# Supplementary Note: Nanobody Mutations at the Leu27 Helix and Leu46 Strand of a Planctomycetia Histidine Kinase

## The target and its site

The target was a histidine kinase from the bacterial class Planctomycetia; the sequence used may be a single domain of it. Histidine kinases are signalling enzymes that phosphorylate themselves on a histidine.

Target sequence: MNDVSQPAADATNSDTAAAVWFFSGDLLFASRIRSAAERAGVPFALLGRWPDDAPSLPRWIIVDLSTRAGAAAEIRRLASETFPTAQTIAYGPHVQAQRLSQARQAGYDKVLTRGQFDAALPDIFTAADG

The binder was a nanobody of 121 residues, numbered sequentially along the chain rather than by an antibody scheme.

Starting design: QVQLVESGGGLVQAGGSLRLSCAASGYTSNIEAMGWFRQAPGKEREGVAAMILYDDGTLYADSVKGRFTISRDKGKNTVYLQMDSLKPEDTATYYCAAAQKTPSGILRLHWGQGTQVTVSS

Predicted structure:
Amino acid sequence: MNDVSQPAADATNSDTAAAVWFFSGDLLFASRIRSAAERAGVPFALLGRWPDDAPSLPRWIIVDLSTRAGAAAEIRRLASETFPTAQTIAYGPHVQAQRLSQARQAGYDKVLTRGQFDAALPDIFTAADG
Amino acid sequence: QVQLVESGGGLVQAGGSLRLSCAASGYTSNIEAMGWFRQAPGKEREGVAAMILYDDGTLYADSVKGRFTISRDKGKNTVYLQMDSLKPEDTATYYCAAAQKTPSGILRLHWGQGTQVTVSS
Repeated sequence: MNDVSQPAADATNSDTAAAVWFFSGDLLFASRIRSAAERAGVPFALLGRWPDDAPSLPRWIIVDLSTRAGAAAEIRRLASETFPTAQTIAYGPHVQAQRLSQARQAGYDKVLTRGQFDAALPDIFTAADG
Repeated sequence: QVQLVESGGGLVQAGGSLRLSCAASGYTSNIEAMGWFRQAPGKEREGVAAMILYDDGTLYADSVKGRFTISRDKGKNTVYLQMDSLKPEDTATYYCAAAQKTPSGILRLHWGQGTQVTVSS
């Protein structure tokens, strides 16, 4: 069983490389992404908004446009200012073309449909270039 | 802190139904999502159904779509899982989960102790 009592705010690995930050309210998909990160040996943080104190040093910043579209442009801007080497990924349902287009305009490194992101999950945290 | 209490598990024949409930109590401010996960012996825990509380959006695993329904009492932090057309492969311990936004922006997951569902063939 995954240990779910671990406090996210006490992830004292600000000096730890290679973490996944996931902005979403989708608990089911969050569980799948957490499992992919764990298989790759990287820490995972589920975020409701840009955190006041970084729980980790992010290598991947992933935004779920179905639950966080209103914050996506701000998250991308803050990522570029604070963690410019982090790979930024936005994903959303293919029927929400405007949200996908707005994420591309904000400058996300990858903008995927939900199905494309789901297909990428097995390799996304183990590939050298992400 | 948040306490999650599940109820409604039990033994049922294939084709039958059960209804699980989960009540959140204690410090329940800023709970944004609640849902159900399950774990069968020797398997990883998997998501079953979830509800996004601010808009009542629902999410389901493909294996349960059309058979399970998540719902809640409006204005309360209680969610239900109606499980119809149960199959032996639905046998698992079912856990309630809640995602609570901390002041710092982290979504902390809280878990119940679990309730056993056993579906006999």

The starting nanobody met a mostly hydrophobic surface edged with charge. On the target, Leu27, Ser31 and Arg68 lay in helices, Leu46 and Leu47 in a strand, and Asp26, Gly48, Arg49, Asp52 and Pro55 in loops. The binder's CDR3 ran along the strand and the loop after it, pairing its backbone with Leu46, Gly48, Arg49 and Asp52. Its Ala33 and Phe37 packed against Leu27, Leu59 packed against Asp26, and Glu32 formed a salt bridge with Arg68.

All structures, contacts and changes in binding given here were computed, not measured. Whether any of these designs binds in reality is unknown.

## CDR3 along the Leu46 strand

By the model's reckoning, the Gly105 to Tyr variant was a far weaker binder than the current lead, here the starting design. Gly105 sat in mid-CDR3, where its backbone hydrogen-bonded with the backbone of target Gly48 and Arg49. The variant gave no trustworthy pose, so its own contacts are unknown. A plausible reason is size: glycine has no side chain, and a large ring may not have fitted so close to the target.

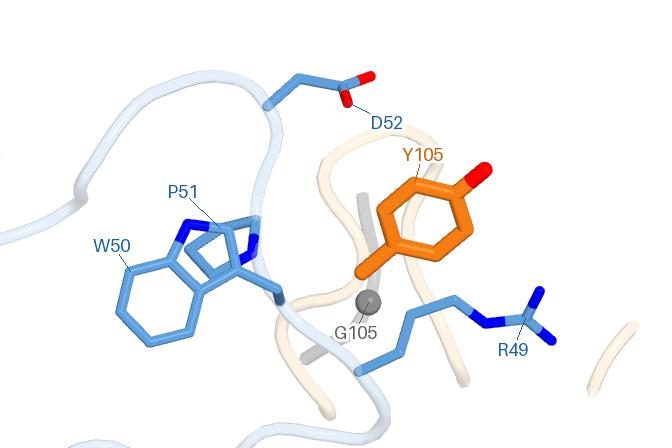
Close-up of Gly105 to Tyr, with the old side chain in gray, the new one in orange and target residues Arg49, Trp50, Pro51 and Asp52 in blue. Here and below, any dashes link polar atoms that lie close in one sampled model; a bond that most other predictions lack is treated as absent in the text.

For the Leu109 to Met variant, the interface with the target was predicted to bind about equally well, and the lead was kept. Leu109, near the end of CDR3, only grazed target Leu27, whereas Met109 packed against it. The binder's Tyr54 also gained a hydrogen bond to target Arg68. Both side chains are hydrophobic and similar in size, which may be why so little changed.

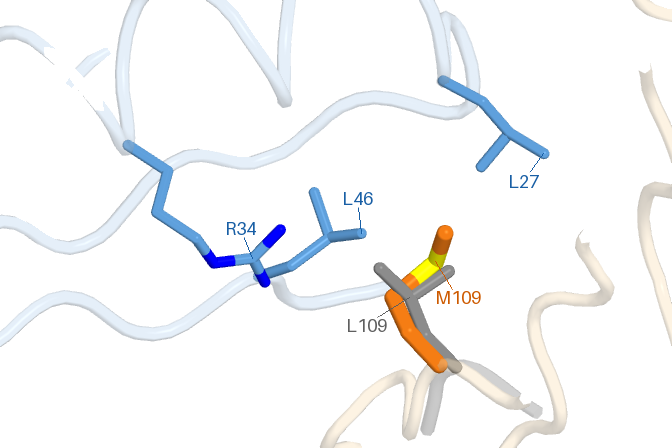
Close-up of Leu109 to Met, with target residues Leu27, Arg34 and Leu46.

With Arg108 to Trp, the hold of the binder on the target was expected to loosen greatly. Arg108, also in CDR3, had made no lasting contact with the target, so no lost interaction explains the result. The model did not settle on a reliable pose for Trp108. Exchanging a charged side chain for a bulky aromatic one may have disturbed the loop, but this is only an inference.

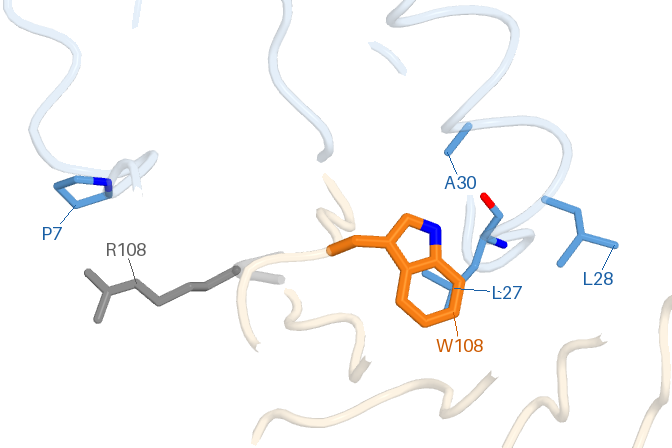
Close-up of Arg108 to Trp, with the variant laid onto the earlier design's pose and target residues Pro7, Leu27, Leu28 and Ala30.

## CDR1 and CDR2 beside the Leu27 helix

The combined mutations Ser29 to Phe, Ile52 to Val and Gly57 to Arg were likely, relative to the current lead, strongly beneficial for binding the target, and this variant became the new lead. In CDR1, neither Ser29 nor Phe29 held a steady contact. In CDR2, Val52 kept the same slight touches on target Gly25 and Thr67 as Ile52. Gly57 had reached nothing, while the Arg57 side chain hydrogen-bonded to the backbone of target Ser66. The binder's Ala50 and Leu59 also came to pack against target Leu28. The new hydrogen bond may have contributed, but the three mutations came together and none can be credited alone.

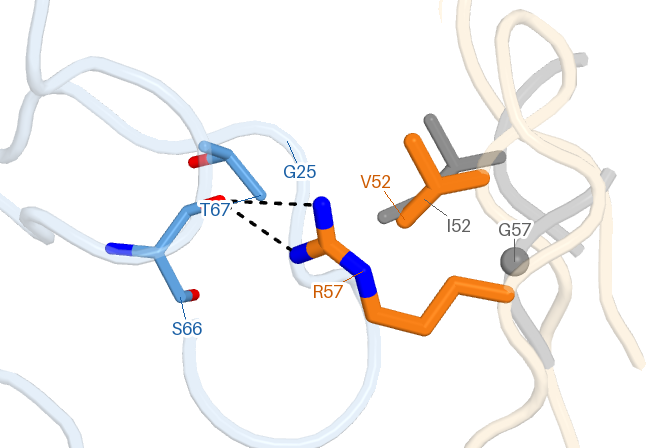
Close-up of Ile52 to Val and Gly57 to Arg, with target residues Gly25, Ser66 and Thr67.

## CDR3 and the neighbouring CDR2 surface

By the model's reckoning, the Ser104 to Thr variant was about as good a binder as the current lead, which stayed in place. Ser104 sat in CDR3 and paired its backbone with that of target Asp52; Thr104 did the same. Both residues are small and carry a hydroxyl, consistent with the small effect.

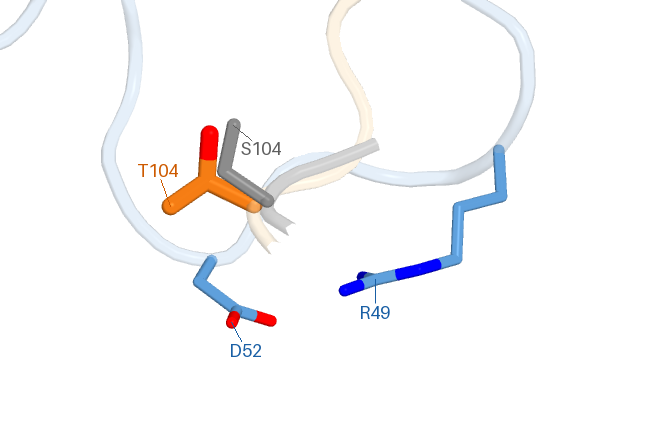
Close-up of Ser104 to Thr, with target residues Arg49 and Asp52.

For the Gly35 to Met, Ala50 to Met and Ser104 to Asn variant, the interface with the target was predicted to bind far worse, so the lead was unchanged. This came despite new contacts. Met35 and Met50 both packed on target Leu27 and Leu28, where Gly35 had only brushed Leu27 and Ala50 had packed on Leu28 alone. Asn104 gave up the backbone pairing with Asp52, but its side chain hydrogen-bonded to the backbone of Asp52 and Asp53. Elsewhere, the binder's Glu32 lost its salt bridge with target Arg68, and Ala33 and Phe37 no longer packed on Leu27. Loss of that charge pairing may have weighed against the variant, though the harm cannot be divided among the three mutations.

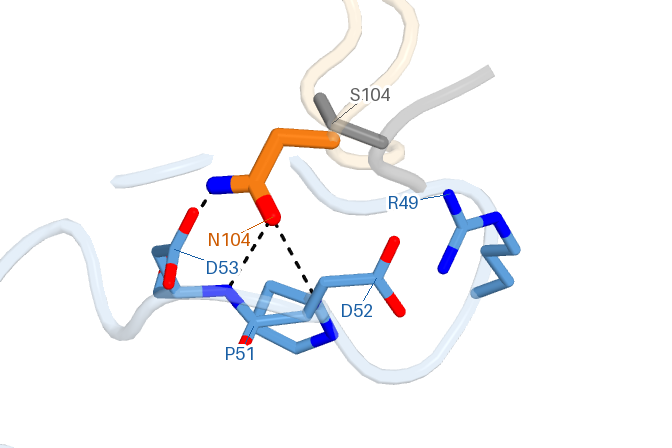
Close-up of Ser104 to Asn, with target residues Arg49, Pro51, Asp52 and Asp53.

With Ala50 to Ile, Arg57 to Ser and Leu107 to Gln, the hold of the binder on the target was expected to loosen greatly, and the lead stood. In that lead, Ala50 packed on target Leu28 and Arg57 bonded to the Ser66 backbone. Leu107, in CDR3, packed on Leu46, Leu47 and Gly48 while pairing its backbone with Leu46. No dependable pose emerged for the variant. Placing a polar glutamine against two leucines is a plausible fault, but this variant does not isolate it.

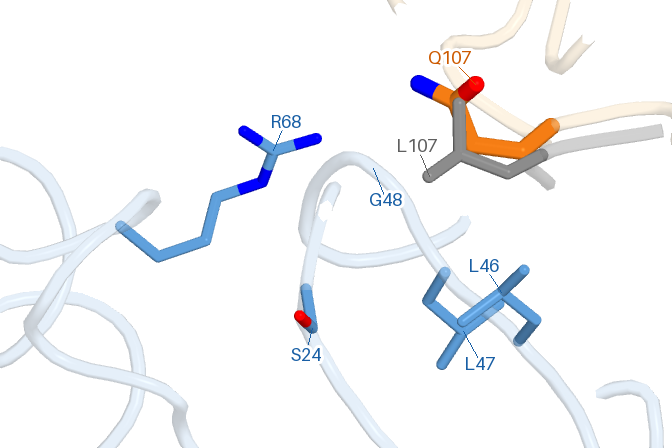
Close-up of Leu107 to Gln, with the variant laid onto the earlier design's pose and target residues Ser24, Leu46, Leu47, Gly48 and Arg68.

## CDR1 and the edge of CDR2

Asn30 to Gly was likely, relative to the current lead, beneficial for binding the target, and it was carried forward as the new lead. Residue 30, in CDR1, had no steady target contact before or after the mutation. The differences lay elsewhere on the binder: Glu32 now packed on target Gly25, Phe37 on Leu28 and Ile106 on Pro55, while Lys101 left Gly48. The contacts do not show how residue 30 would have caused these shifts.

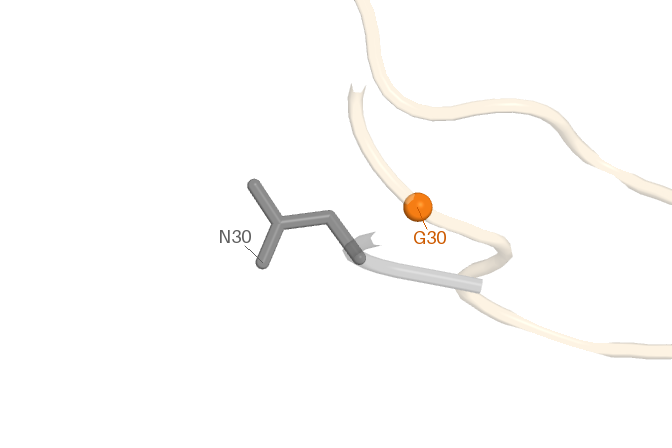
Close-up of Asn30 to Gly, where no target residue is close enough to be drawn.

By the model's reckoning, the Arg57 to Ser variant was a weaker binder than the current lead, which was retained. Arg57 sat in CDR2 with its side chain hydrogen-bonded to the backbone of target Ser66; Ser57 held no steady contact. Serine is much shorter, which probably explains the lost bond. Because this mutation was made alone, it supports a useful role for Arg57 itself.

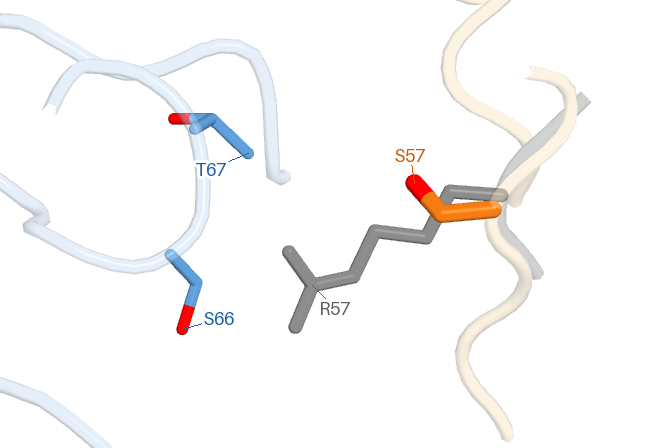
Close-up of Arg57 to Ser, with target residues Ser66 and Thr67.

For the Ala33 to Met, Ala99 to Tyr and Pro103 to Thr variant, the interface with the target was predicted to bind far worse, and the lead did not change. Ala33 in CDR1 packed on target Leu27, Ala99 in CDR3 lightly touched the same leucine, and the backbone of Pro103 hydrogen-bonded to Arg49. The variant's pose was too uncertain to read. Two larger side chains near Leu27 may have caused crowding, but the three mutations cannot be separated.

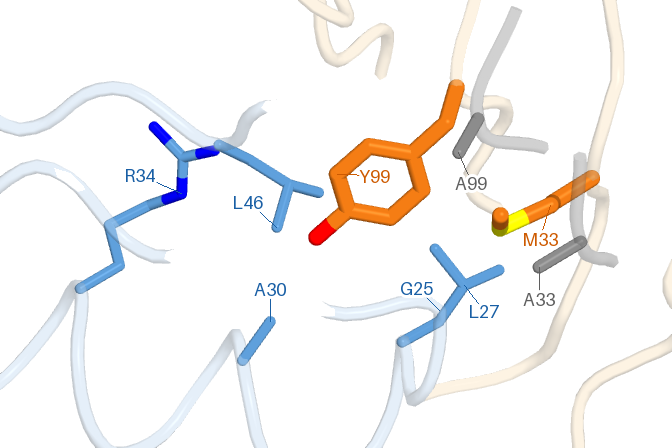
Close-up of Ala99 to Tyr and Ala33 to Met, with target residues Gly25, Leu27, Ala30, Arg34 and Leu46.

## The hydrophobic end of CDR3

With Ile106 to Val, the hold of the binder on the target was predicted to be about unchanged, and the lead remained. Ile106 packed on target Leu47 and Pro55, and Val106 kept both contacts. The two side chains are both branched and hydrophobic, which fits the similar result.

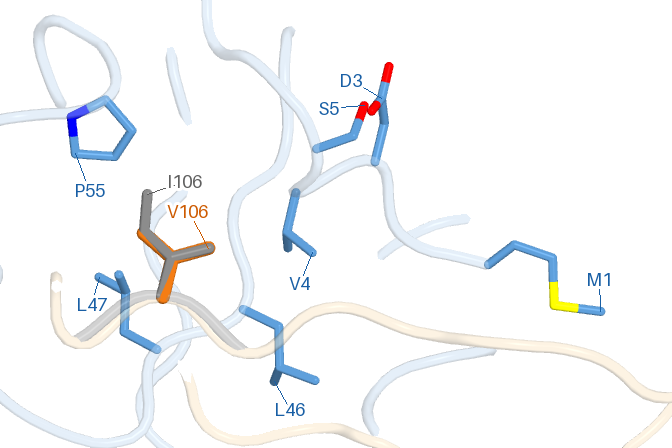
Close-up of Ile106 to Val, with target residues including Val4, Leu46, Leu47 and Pro55.

Leu109 to Arg was likely, relative to the current lead, strongly detrimental to binding the target, and it was not kept. Leu109 had only grazed target Val4 and Leu27. Arg109 formed a salt bridge with target Asp26, but in a different overall pose that also brought it near target Arg114. Repulsion between these like charges may have offset the new salt bridge.

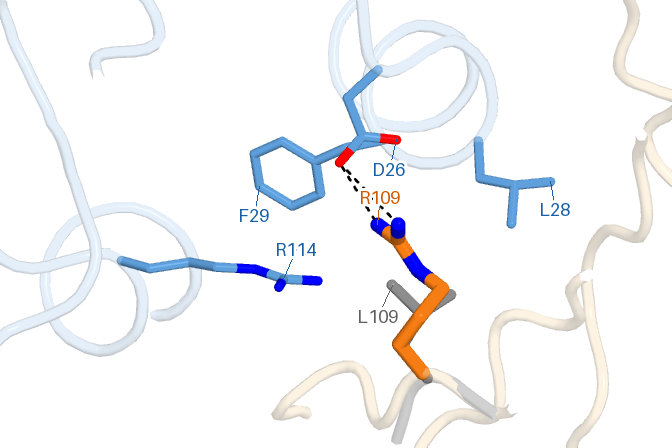
Close-up of Leu109 to Arg, with the old binder laid onto the new pose and target residues Asp26, Leu28, Phe29 and Arg114.

By the model's reckoning, the Leu59 to Ile, Gly105 to Ser and Leu107 to Gly variant was a far weaker binder than the current lead, which was kept. Leu59 in CDR2 packed on target Asp26 and Leu28, Gly105 paired its backbone with Gly48, and Leu107 packed on Leu46, Leu47 and Gly48. The model offered no convincing pose for the variant. Glycine at 107 has no side chain to cover the leucines, a likely but unisolated cause.

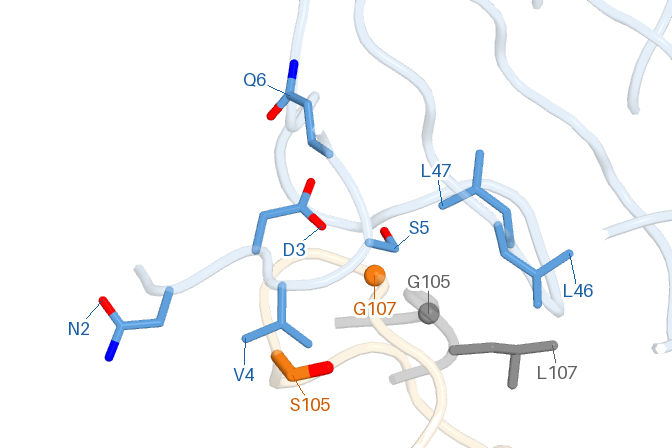
Close-up of Leu107 to Gly and Gly105 to Ser, with the variant laid onto the earlier design's pose and target residues including Val4, Leu46 and Leu47.

## CDR2 and CDR3 on either side of the site

For the Tyr54 to Lys variant, the interface with the target was predicted to bind about as well as before, and the lead held. The Tyr54 side chain, in CDR2, hydrogen-bonded to the backbone of target Thr67, whereas Lys54 made no steady contact. The bond therefore seemed to add little, though the contacts do not show why its loss cost so little.

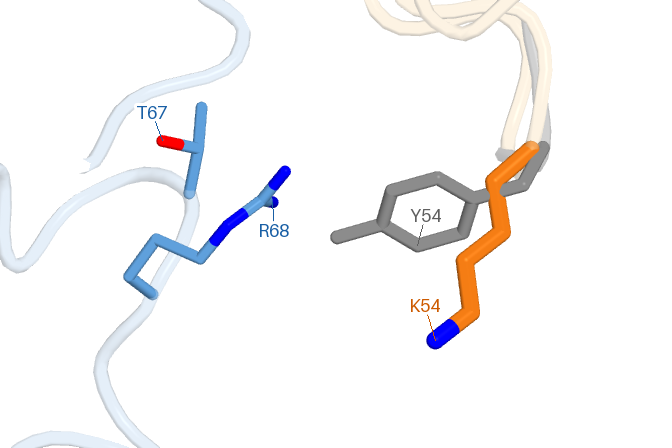
Close-up of Tyr54 to Lys, with target residues Thr67 and Arg68.

With Gly35 to Asn, Ser104 to Thr and Ile106 to Tyr, the hold of the binder on the target was expected to loosen greatly, leaving the lead as it was. Gly35 lightly touched target Leu27, Ser104 paired with Asp52, and Ile106 packed on Leu47 and Pro55. The variant's pose could not be trusted. Ser104 to Thr had made little difference alone in an earlier lead, so suspicion falls on the other two, perhaps on their added bulk.

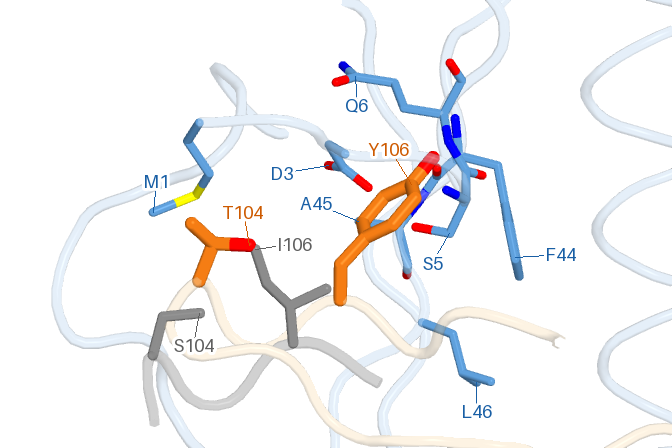
Close-up of Ile106 to Tyr and Ser104 to Thr, with the variant laid onto the earlier design's pose and target residues including Asp3, Phe44 and Leu46.

The combined mutations Glu32 to Gln, Gly105 to Lys and Leu107 to Ile were likely, relative to the current lead, strongly detrimental to binding the target, and the lead survived. Glu32 in CDR1 formed a salt bridge with target Arg68 and packed on Gly25, while Gly105 and Leu107 held the strand and loop as before. No firm pose was obtained. Glutamine is uncharged and cannot form that salt bridge, which may be part of the cause.

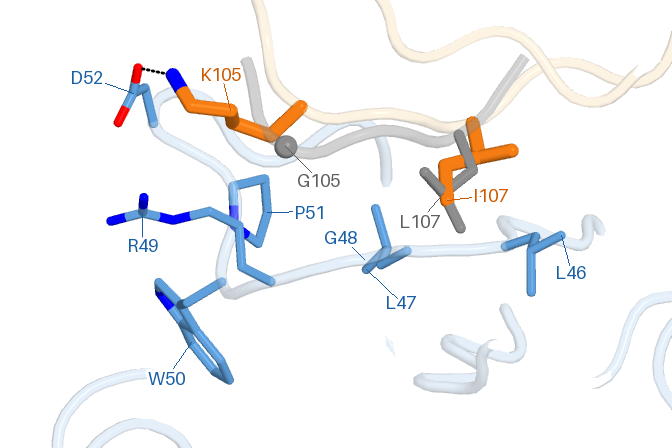
Close-up of Leu107 to Ile and Gly105 to Lys, with target residues including Leu46, Leu47, Gly48 and Arg49.

By the model's reckoning, the Leu59 to Ile, Ala97 to Val and Pro103 to Leu variant was about as good a binder as the current lead, which was not replaced. Ile59 still packed on target Asp26 and Leu28, Val97 still brushed Leu27, and the backbone of Leu103 still hydrogen-bonded to Arg49. Only Ala50 lost its packing on Leu28. All three mutations exchanged one hydrophobic residue for another, which may be why they were tolerated together.

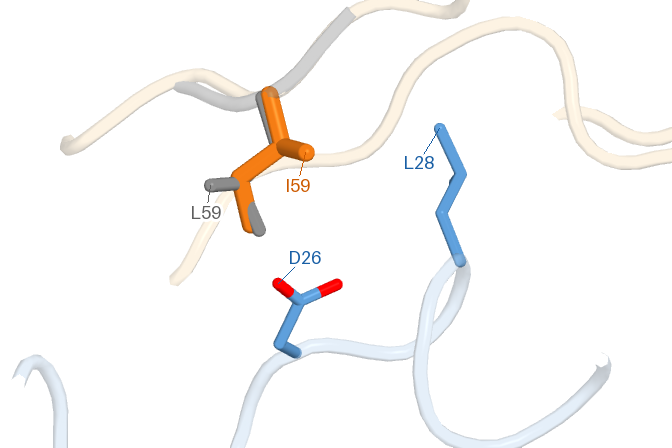
Close-up of Leu59 to Ile, with target residues Asp26 and Leu28.

For the Leu109 to Met variant, now built on the current lead, the interface with the target was predicted to bind about equally well, and the lead stayed. Leu109 grazed target Val4 and Leu27, while Met109 packed on Leu27. As in the starting design, one flexible hydrophobic side chain seemed to serve about as well as the other.

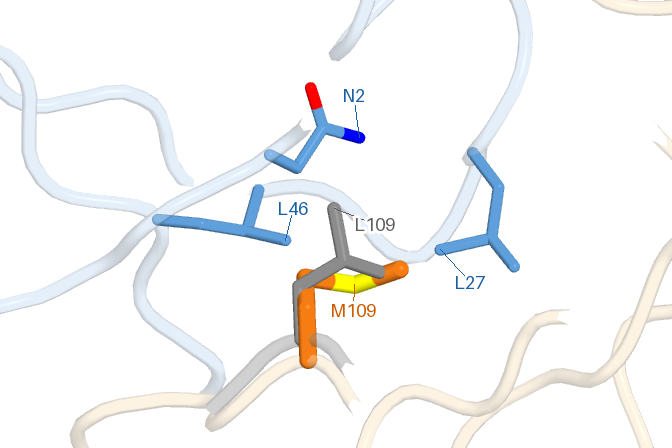
Close-up of Leu109 to Met, with target residues Asn2, Leu27 and Leu46.

## The final design

The best design overall was the lead carrying Phe29, Gly30, Val52 and Arg57. It was predicted to bind far better than the starting nanobody.

Final design: QVQLVESGGGLVQAGGSLRLSCAASGYTFGIEAMGWFRQAPGKEREGVAAMVLYDDRTLYADSVKGRFTISRDKGKNTVYLQMDSLKPEDTATYYCAAAQKTPSGILRLHWGQGTQVTVSS

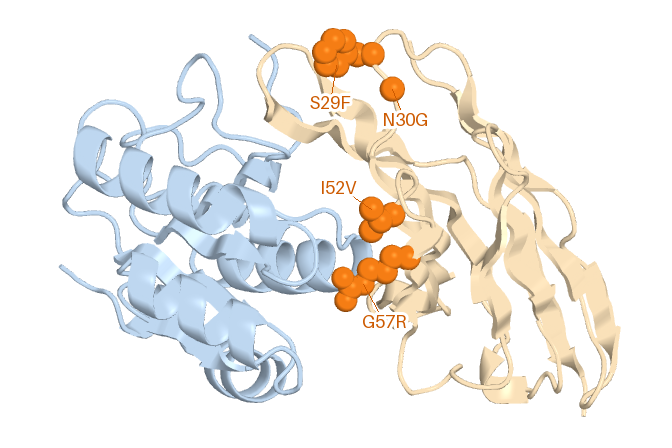
The whole final complex, with the target in pale blue, the binder in pale orange and the side chains that differ from the start as orange spheres.

## What this target wants from a binder

The predictions favor a CDR3 that lies flat along target residues Leu46 to Asp52. Position 107 appears to need leucine: Gln, Gly and Ile all appeared in much weaker variants, though always with other mutations. Position 105 is best left as glycine; Tyr alone was strongly unfavorable, and Ser and Lys fared badly in combinations. Position 104 accepts a small Ser or Thr, and position 106 a branched hydrophobic Ile or Val. Position 109 suits Leu or Met, but not Arg. Trp at position 108 is best avoided, although the contacts do not say why.

Around the helices, the predictions favor Arg57, whose side chain reaches the Ser66 backbone, and Gly30, whose benefit the contacts leave unexplained. Glu32 is worth keeping opposite Arg68, though its replacement was tried only in company. Small residues at 33, 35 and 50 are the cautious choice beside Leu27 and Leu28, since larger ones appeared only in failing combinations. Positions 54 and 59 look more forgiving: Lys54 was tolerated alone, and Ile59 in one of its two combinations. In general, the leucine surface calls for well-fitted hydrophobic side chains, and charge is best placed only where the target offers a partner without a like charge nearby.